# A nanobody against a Eubacteriales histidine kinase

Target, a histidine kinase from Eubacteriales (possibly a single domain): MREDKSMLETLEQWGCETEKTMERFLDDKEFYQECYDLFIGGEGLEHLKCELDEGRITDAFVNAHGMKGTASNLGLVPIANILSKIVEPLRAGKTDGVMEQYDQLCEIWKKYATLCKNN

Starting nanobody, numbered sequentially along the chain: QVQLQESGGGLVQPGGSLRLSCAASGFTLSSRIIRWYRQAPGEEREFVAFIRSSDGTTNYADSVKGRFTISRDNGKNTLYLQMNSLKPEDTAVYFCVAVDPGFRISWGQGTQVTVSS

Predicted structure:
């Protein structure tokens, strides 16, 4: 069956960096898909929510900062941009506006989850 | 800082065997996804095998399945690729690739395997 629109075409349309990302992943689409599924299908959002709800700002910062780095390595620019808006207040020990950005992160995450193969 | 060093390549006759090693420094192999790739002259890189550190899951390219076995020795921080029943089409530079939890990719310079009658 012919697929009209690939995962990479969709990610590019969403503003992601695909060309240099695939070079980093040795042009191995199955390898990239596996790593994508592990990140997007992982527990990062749930853990970040718990840390924010419990006021554990340092833990939330470490988590969000790591998630941003991972998103960048996977070329997921829109996700990395939202995470930057979470990371910077948390770096300063502040939570103003963070939950609004977290809610936006959850919405974009739902969109990105549609490209996971086992979801 | 993260370094991978392949060894064990060489010249072997068809039907022969070689065991490749990938020694890691600057990180612990048990916490990584490790993959073997190969590249023949004038060809694109080809996936060969992987082992996932978290559950020991292995996978092989169809062209090598049943002939190659990937394994690791965490005590020596070393990954192995046992290559049996070698064929001329297995001739390539073989290199290992490590993927950390943040999905950064590191690889070595490779080791040459030549299968020739």
């Amino acid at each position: 069956m012919r697929e009209d629109k690939s995962m990479l075409e969709t990610l590019e349309q969403w503003g992601c960096e695909t060309e240099k990302t695939m070079e980093r992943f040795l042009d191995d689409k199955e390898f990239y898909q596996e790593c994508y599924d592990l990140f997007i299908g992982g527990e990062g959002l749930e853990h970040l929510k718990c840390e924010l709800d419990e006021g554990r700002i340092t833990d939330a910062f470490v988590n969000a900062h790591g998630m941003k780095g991972t998103a960048s390595n996977l070329g997921l620019v829109p996700i990395a941009n939202i995470l930057s808006k979470i990371v910077e207040p948390l770096r300063a020990g502040k939570t103003d506006g963070v939950m609004e950005q977290y809610d936006q992160l959850c919405e974009i995450w739902k969109k990105y989850a549609t490209l996971c193969k086992n979801n | 800082q993260v370094q991978l060093q392949e060894s064990g390549g060489g010249l072997v006759q068809p039907g022969g065997s070689l065991r490749l090693s990938c020694a890691a420094s600057g990180f612990t192999l048990s916490s990584r996804i490790i993959r073997w790739y190969r590249q023949a002259p004038g060809e694109e890189r080809e996936f060969v095998a992987f082992i996932r550190s978290s559950d020991g899951t292995t996978n092989y390219a169809d062209s090598v399945k049943g002939r190659f076995t990937i394994s690791r020795d965490n005590g020596k921080n070393t990954l192995y690729l046992q290559m049996n029943s070698l064929k001329p089409e297995d001739t390539a530079v073989y290199f290992c690739v490590a993927v950390d939890p943040g999905f950064r990719i590191s690889w070595g310079q490779g080791t040459q395997v030549t299968v020739s009658s």

All structures and effects on binding below were predicted by computation, and none was measured.

## CDR3 and the target's nonpolar side chains

The first mutant, F103M in CDR3, was predicted to stabilize the complex. Phenylalanine had packed against target C35, L38 and T70. Methionine kept these contacts and also reached target L74, perhaps because a flexible, unbranched chain fitted between the helices better than a rigid ring. Elsewhere, binder I33 gained contact with target F31 and C35, and binder F50 with target E30. This mutant became the current lead.

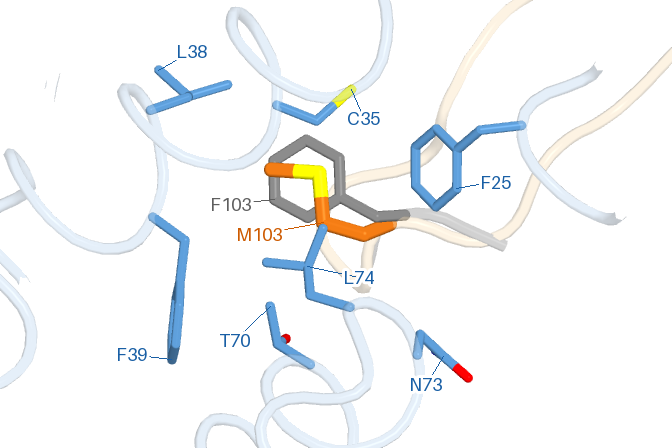
F103M near target C35, L38, T70 and L74, with the old side chain in gray, the new one in orange and target residues in blue. Dashes in these pictures mark polar contacts in a single prediction; the description keeps to bonds found in a majority of the models.

With V97Y, also in CDR3, predicted affinity fell sharply. Valine had touched target L26 and F31, but tyrosine touched only L26, and binder framework residue W107 lost its own contact with that leucine. The large ring probably disturbed a closely packed corner. V97 stayed.

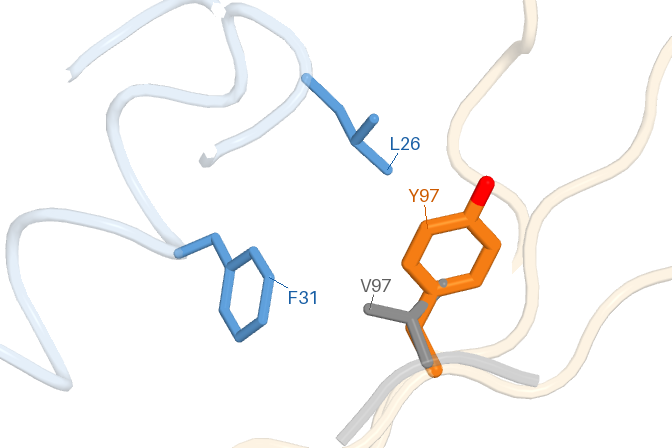
V97Y beside target L26 and F31.

## CDR1 and CDR3 around target F31

R35Y in CDR1 was predicted to be strongly deleterious. Arginine had formed salt bridges with target D28 and E34 while lying against target F31. Tyrosine has no positive charge to offer those carboxylates, but the mutant could not be placed reliably on the target, so its contacts were unknown. The current lead kept R35.

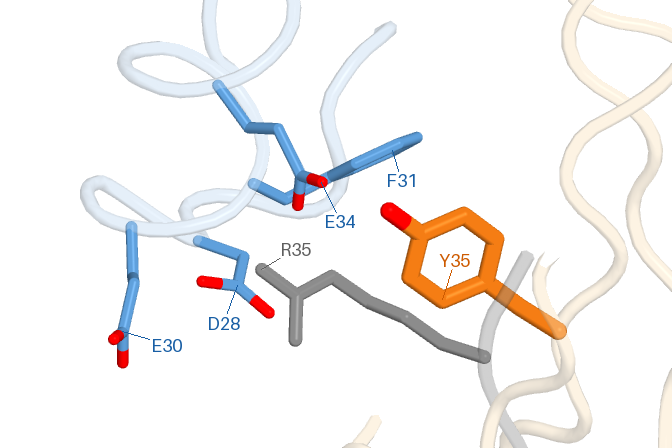
R35Y with target D28, E30, F31 and E34.

Computed binding went up with V99A in CDR3. Valine had contacted target F31 and C35, whereas alanine contacted only F31. Giving up a contact can pay if the side chain was crowded, and removing the branch may have let the surfaces settle together. A99 joined M103 in the current lead.

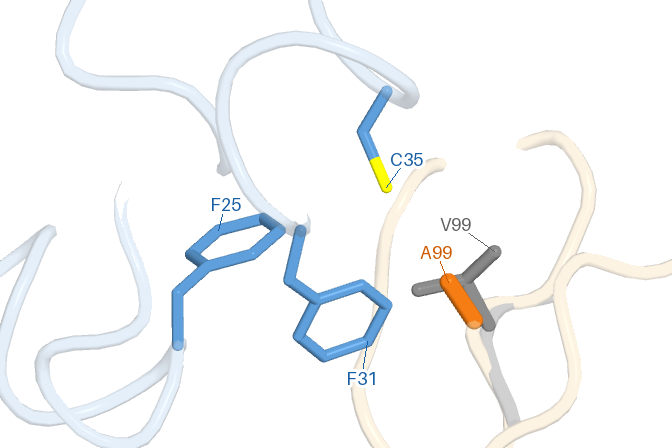
V99A near target F25, F31 and C35.

A99F was predicted to destabilize the complex severely. Alanine had rested its methyl group on target F31, and with phenylalanine no dependable binding arrangement emerged. A lack of room for the ring was a plausible cause. Alanine was retained.

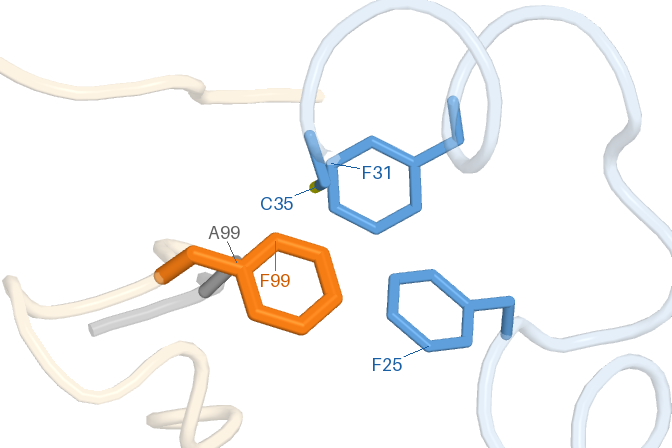
A99F near target F25, F31 and C35.

Predicted binding was improved by I33P in CDR1. Proline touched the same target residues as isoleucine: F31, E34, C35 and L38. The new contacts came from binder S53 in CDR2, which hydrogen-bonded to target E34 through both backbone and side chain. The compact, nonpolar proline ring may have preserved the packing while letting CDR2 approach. P33 was carried forward.

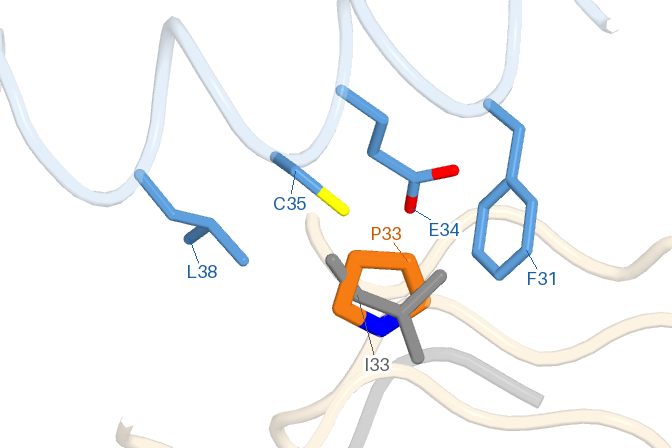
I33P against target F31, E34, C35 and L38.

For P33N, computed binding went down steeply. Asparagine touched and hydrogen-bonded to target E34 but lost proline's contacts with target F31, C35 and L38. The bonds from binder S53 to that glutamate disappeared too. A polar amide apparently could not substitute for the nonpolar cover that both isoleucine and proline had provided. P33 remained.

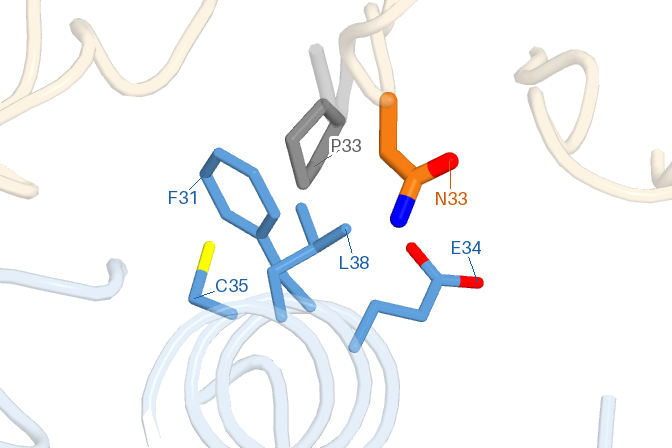
P33N against target F31, E34, C35 and L38.

## The rim and center of the CDR1 and CDR3 surface

T28V in CDR1 was predicted to be neutral. Neither threonine nor valine made a lasting contact with the target, so exchanging a hydroxyl for a methyl had little to act on. The replacement was not kept.

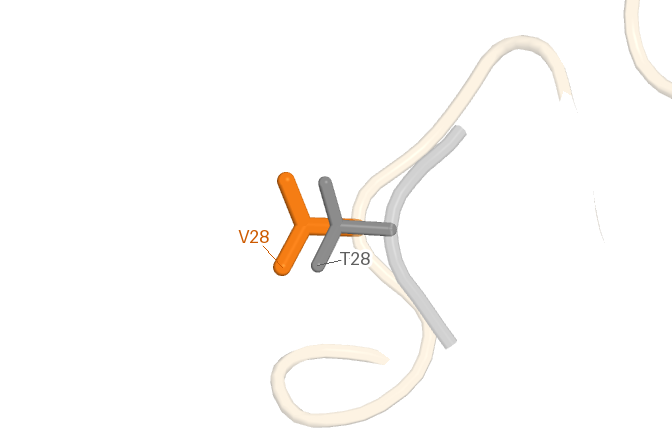
T28V, with no target residue close enough to be drawn.

Predicted affinity fell a long way with A99L. Alanine had touched only target F31, while leucine also reached target F25 and C35, and binder M103 gained target F39. However, binder S53 lost its side-chain hydrogen bond to target E34. More contacts did not mean a better fit, and the extra bulk probably shifted the surrounding interface. The current lead kept alanine.

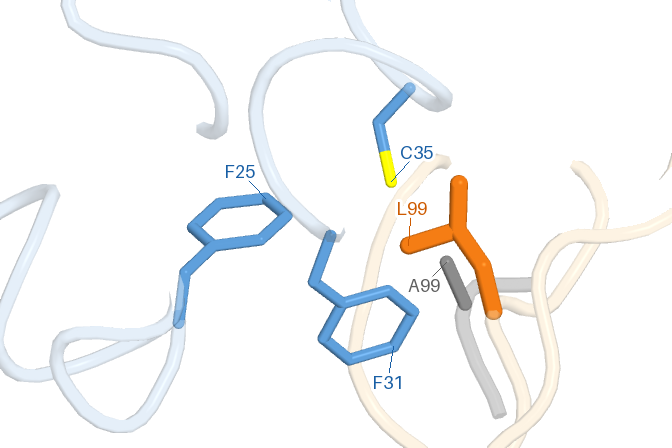
A99L near target F25, F31 and C35.

L29E in CDR1 left predicted binding essentially unchanged. Leucine had no persistent target contact, and glutamate found none, which probably explained why even a new charge mattered little. L29 stayed.

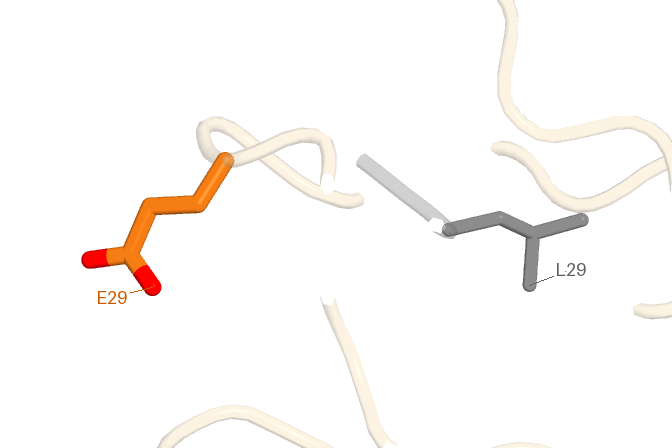
L29E, with the old binder laid onto the new pose and no target residue close enough to be drawn.

Computed binding also held about level with P101E in CDR3. Proline and glutamate each only grazed target T70, suggesting that this part of the loop contributed little direct packing. The current lead retained proline.

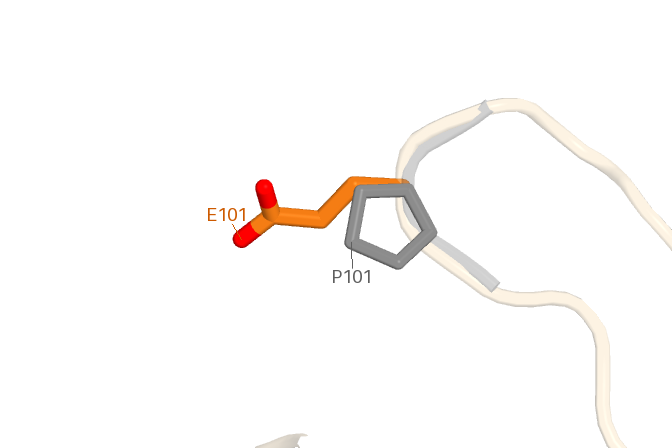
P101E, with no target residue close enough to be drawn.

A99Y was predicted to destabilize the complex greatly. Tyrosine touched target C35 but gave up alanine's contact with target F31. Valine, leucine, phenylalanine and tyrosine had now all fared worse than alanine here, the three larger ones by a wide margin, which pointed to a tight limit on size. A99 was kept.

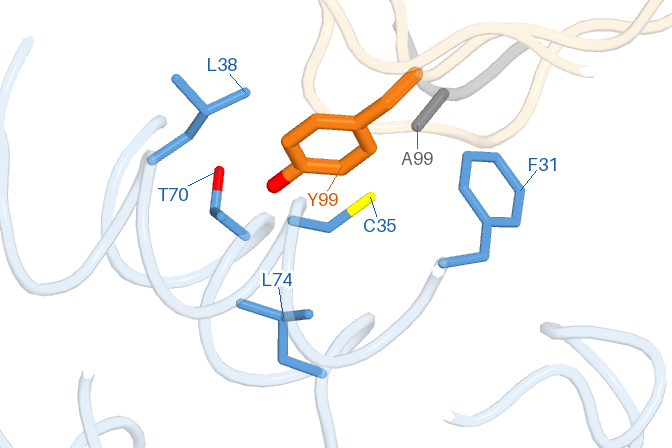
A99Y with target F31, C35, L38, T70 and L74.

The CDR1 replacement I34M was predicted to be neutral. Isoleucine had only brushed target F31, and methionine made no consistent contact. Although it lies between binder P33 and R35, this position usually points into a nanobody's own core, where either hydrophobic residue could serve. I34 stayed.

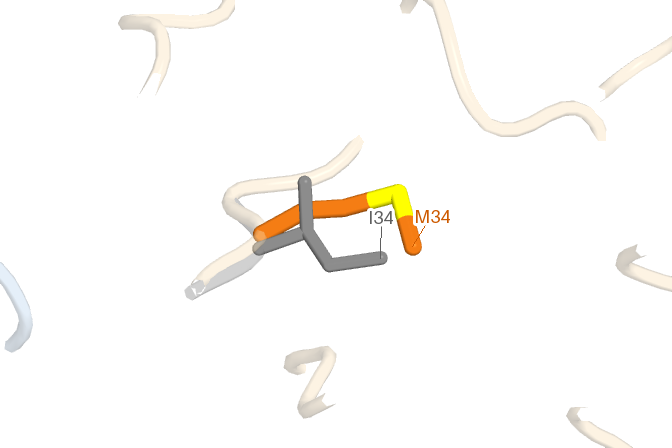
I34M, with no target residue close enough to be drawn.

## The CDR2 loop

With S54T, predicted affinity scarcely moved. Serine had no stable contact with the target, and threonine's added methyl group created none. The replacement was set aside.

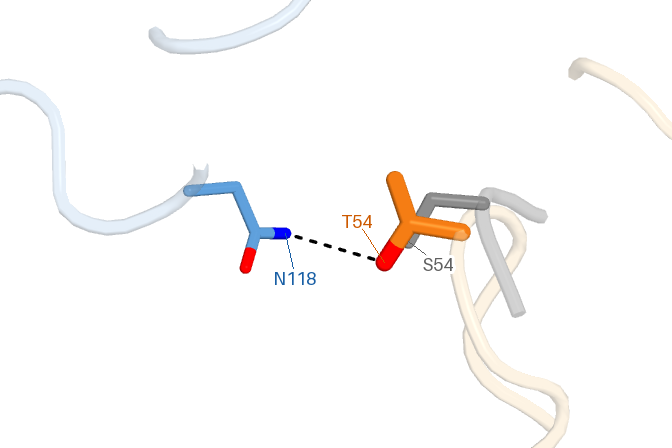
S54T near target N118.

Predicted binding was likewise about the same with S54G. Glycine made no lasting target contact either, so both enlarging and removing this side chain appeared to be tolerated. The current lead kept serine.

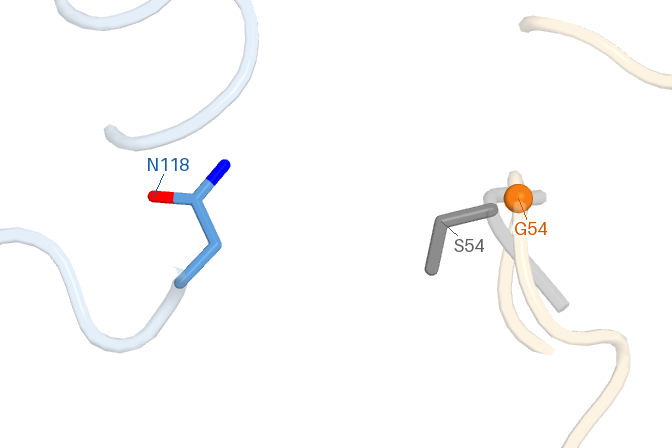
S54G near target N118.

S53G was predicted to have little effect on the complex. Serine had hydrogen-bonded to target E34 through its backbone and its hydroxyl, and glycine preserved the backbone bond. The hydroxyl therefore seemed dispensable, and its bond was unlikely by itself to explain the earlier results for I33P, P33N or A99L. S53 was retained.

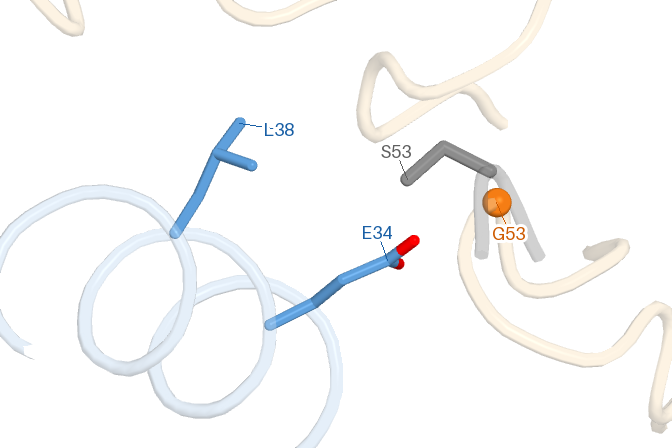
S53G beside target E34 and L38.

## The target's acidic and nonpolar patches

Predicted binding was reduced by R35L. Leucine still lay against target F31 but could not form arginine's salt bridges with target D28 and E34. Binder V97 also lost contact with target F31, and binder R52 came close to the like charge of target K117. Together with R35Y, this suggested that the position needed a positive charge as well as packing. R35 remained.

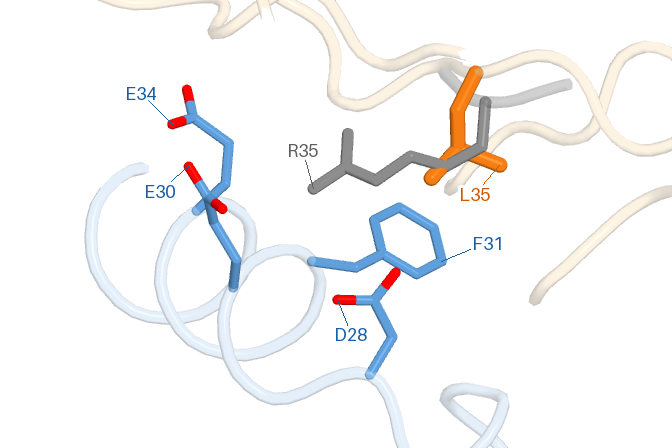
R35L with target D28, E30, F31 and E34.

M103L was predicted to be deleterious. Leucine kept methionine's contacts with target C35 and T70, but lost target L38 and L74 and touched target F39 instead. A backbone hydrogen bond to target N73 formed at binder position 103 while the one from binder G102 vanished, and binder A99 lost contact with target F31. Branched leucine, like phenylalanine, seemed to fit less well than methionine, which was kept.

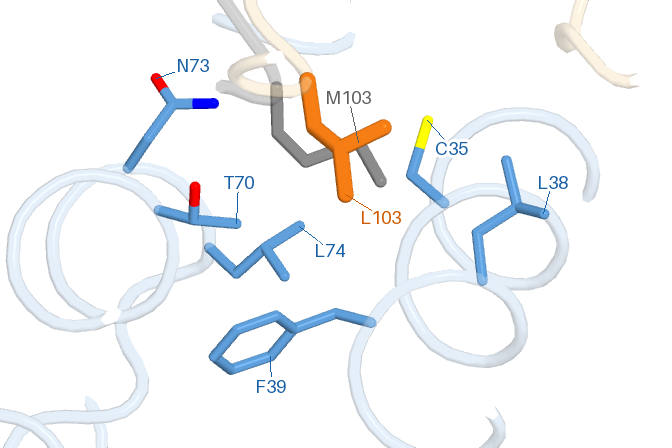
M103L among target C35, L38, F39, T70, N73 and L74.

## What this target wants from a binder

The best design carried I33P/V99A/F103M. Its predicted binding was greatly improved over the starting nanobody, and its interface was modelled with confidence.

Final sequence: QVQLQESGGGLVQPGGSLRLSCAASGFTLSSRPIRWYRQAPGEEREFVAFIRSSDGTTNYADSVKGRFTISRDNGKNTLYLQMNSLKPEDTAVYFCVAADPGMRISWGQGTQVTVSS

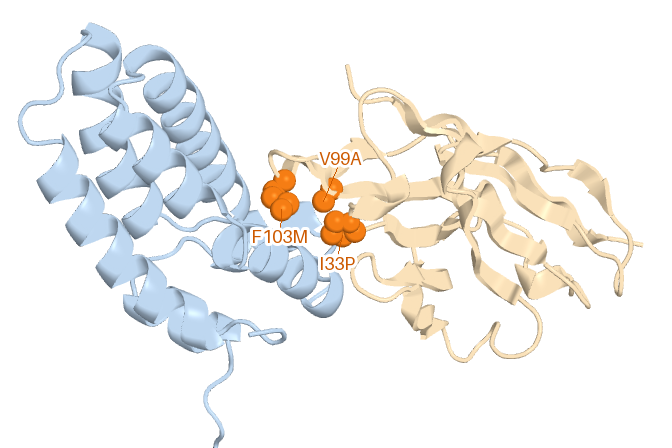
The whole final complex, with the target in pale blue, the binder in pale orange and the side chains that differ from the start as orange spheres.

The predictions favored closely fitted nonpolar side chains around target F31. On the binder, this meant compact proline at 33, small alanine at 99 and valine rather than tyrosine at 97. At binder position 103, flexible methionine was preferred, spanning target C35, L38, T70 and L74.

They also favored arginine at binder position 35, pairing with target D28 and E34. Several other binder residues supported the modelled interface but were never varied. Y37 and W107 lay against target L26, with Y37 also hydrogen-bonding to target D28, and I105 touched target F25 and F31. F50 and R52 met target E30, and the G102 backbone bonded to target N73.

Binder positions 28, 29, 34, 53, 54 and 101 tolerated the replacements tried but offered no predicted gain. The changes to avoid, according to the predictions, were bulk at 97 or 99, a polar amide at 33, loss of the positive charge at 35, and leucine or phenylalanine in place of methionine at 103.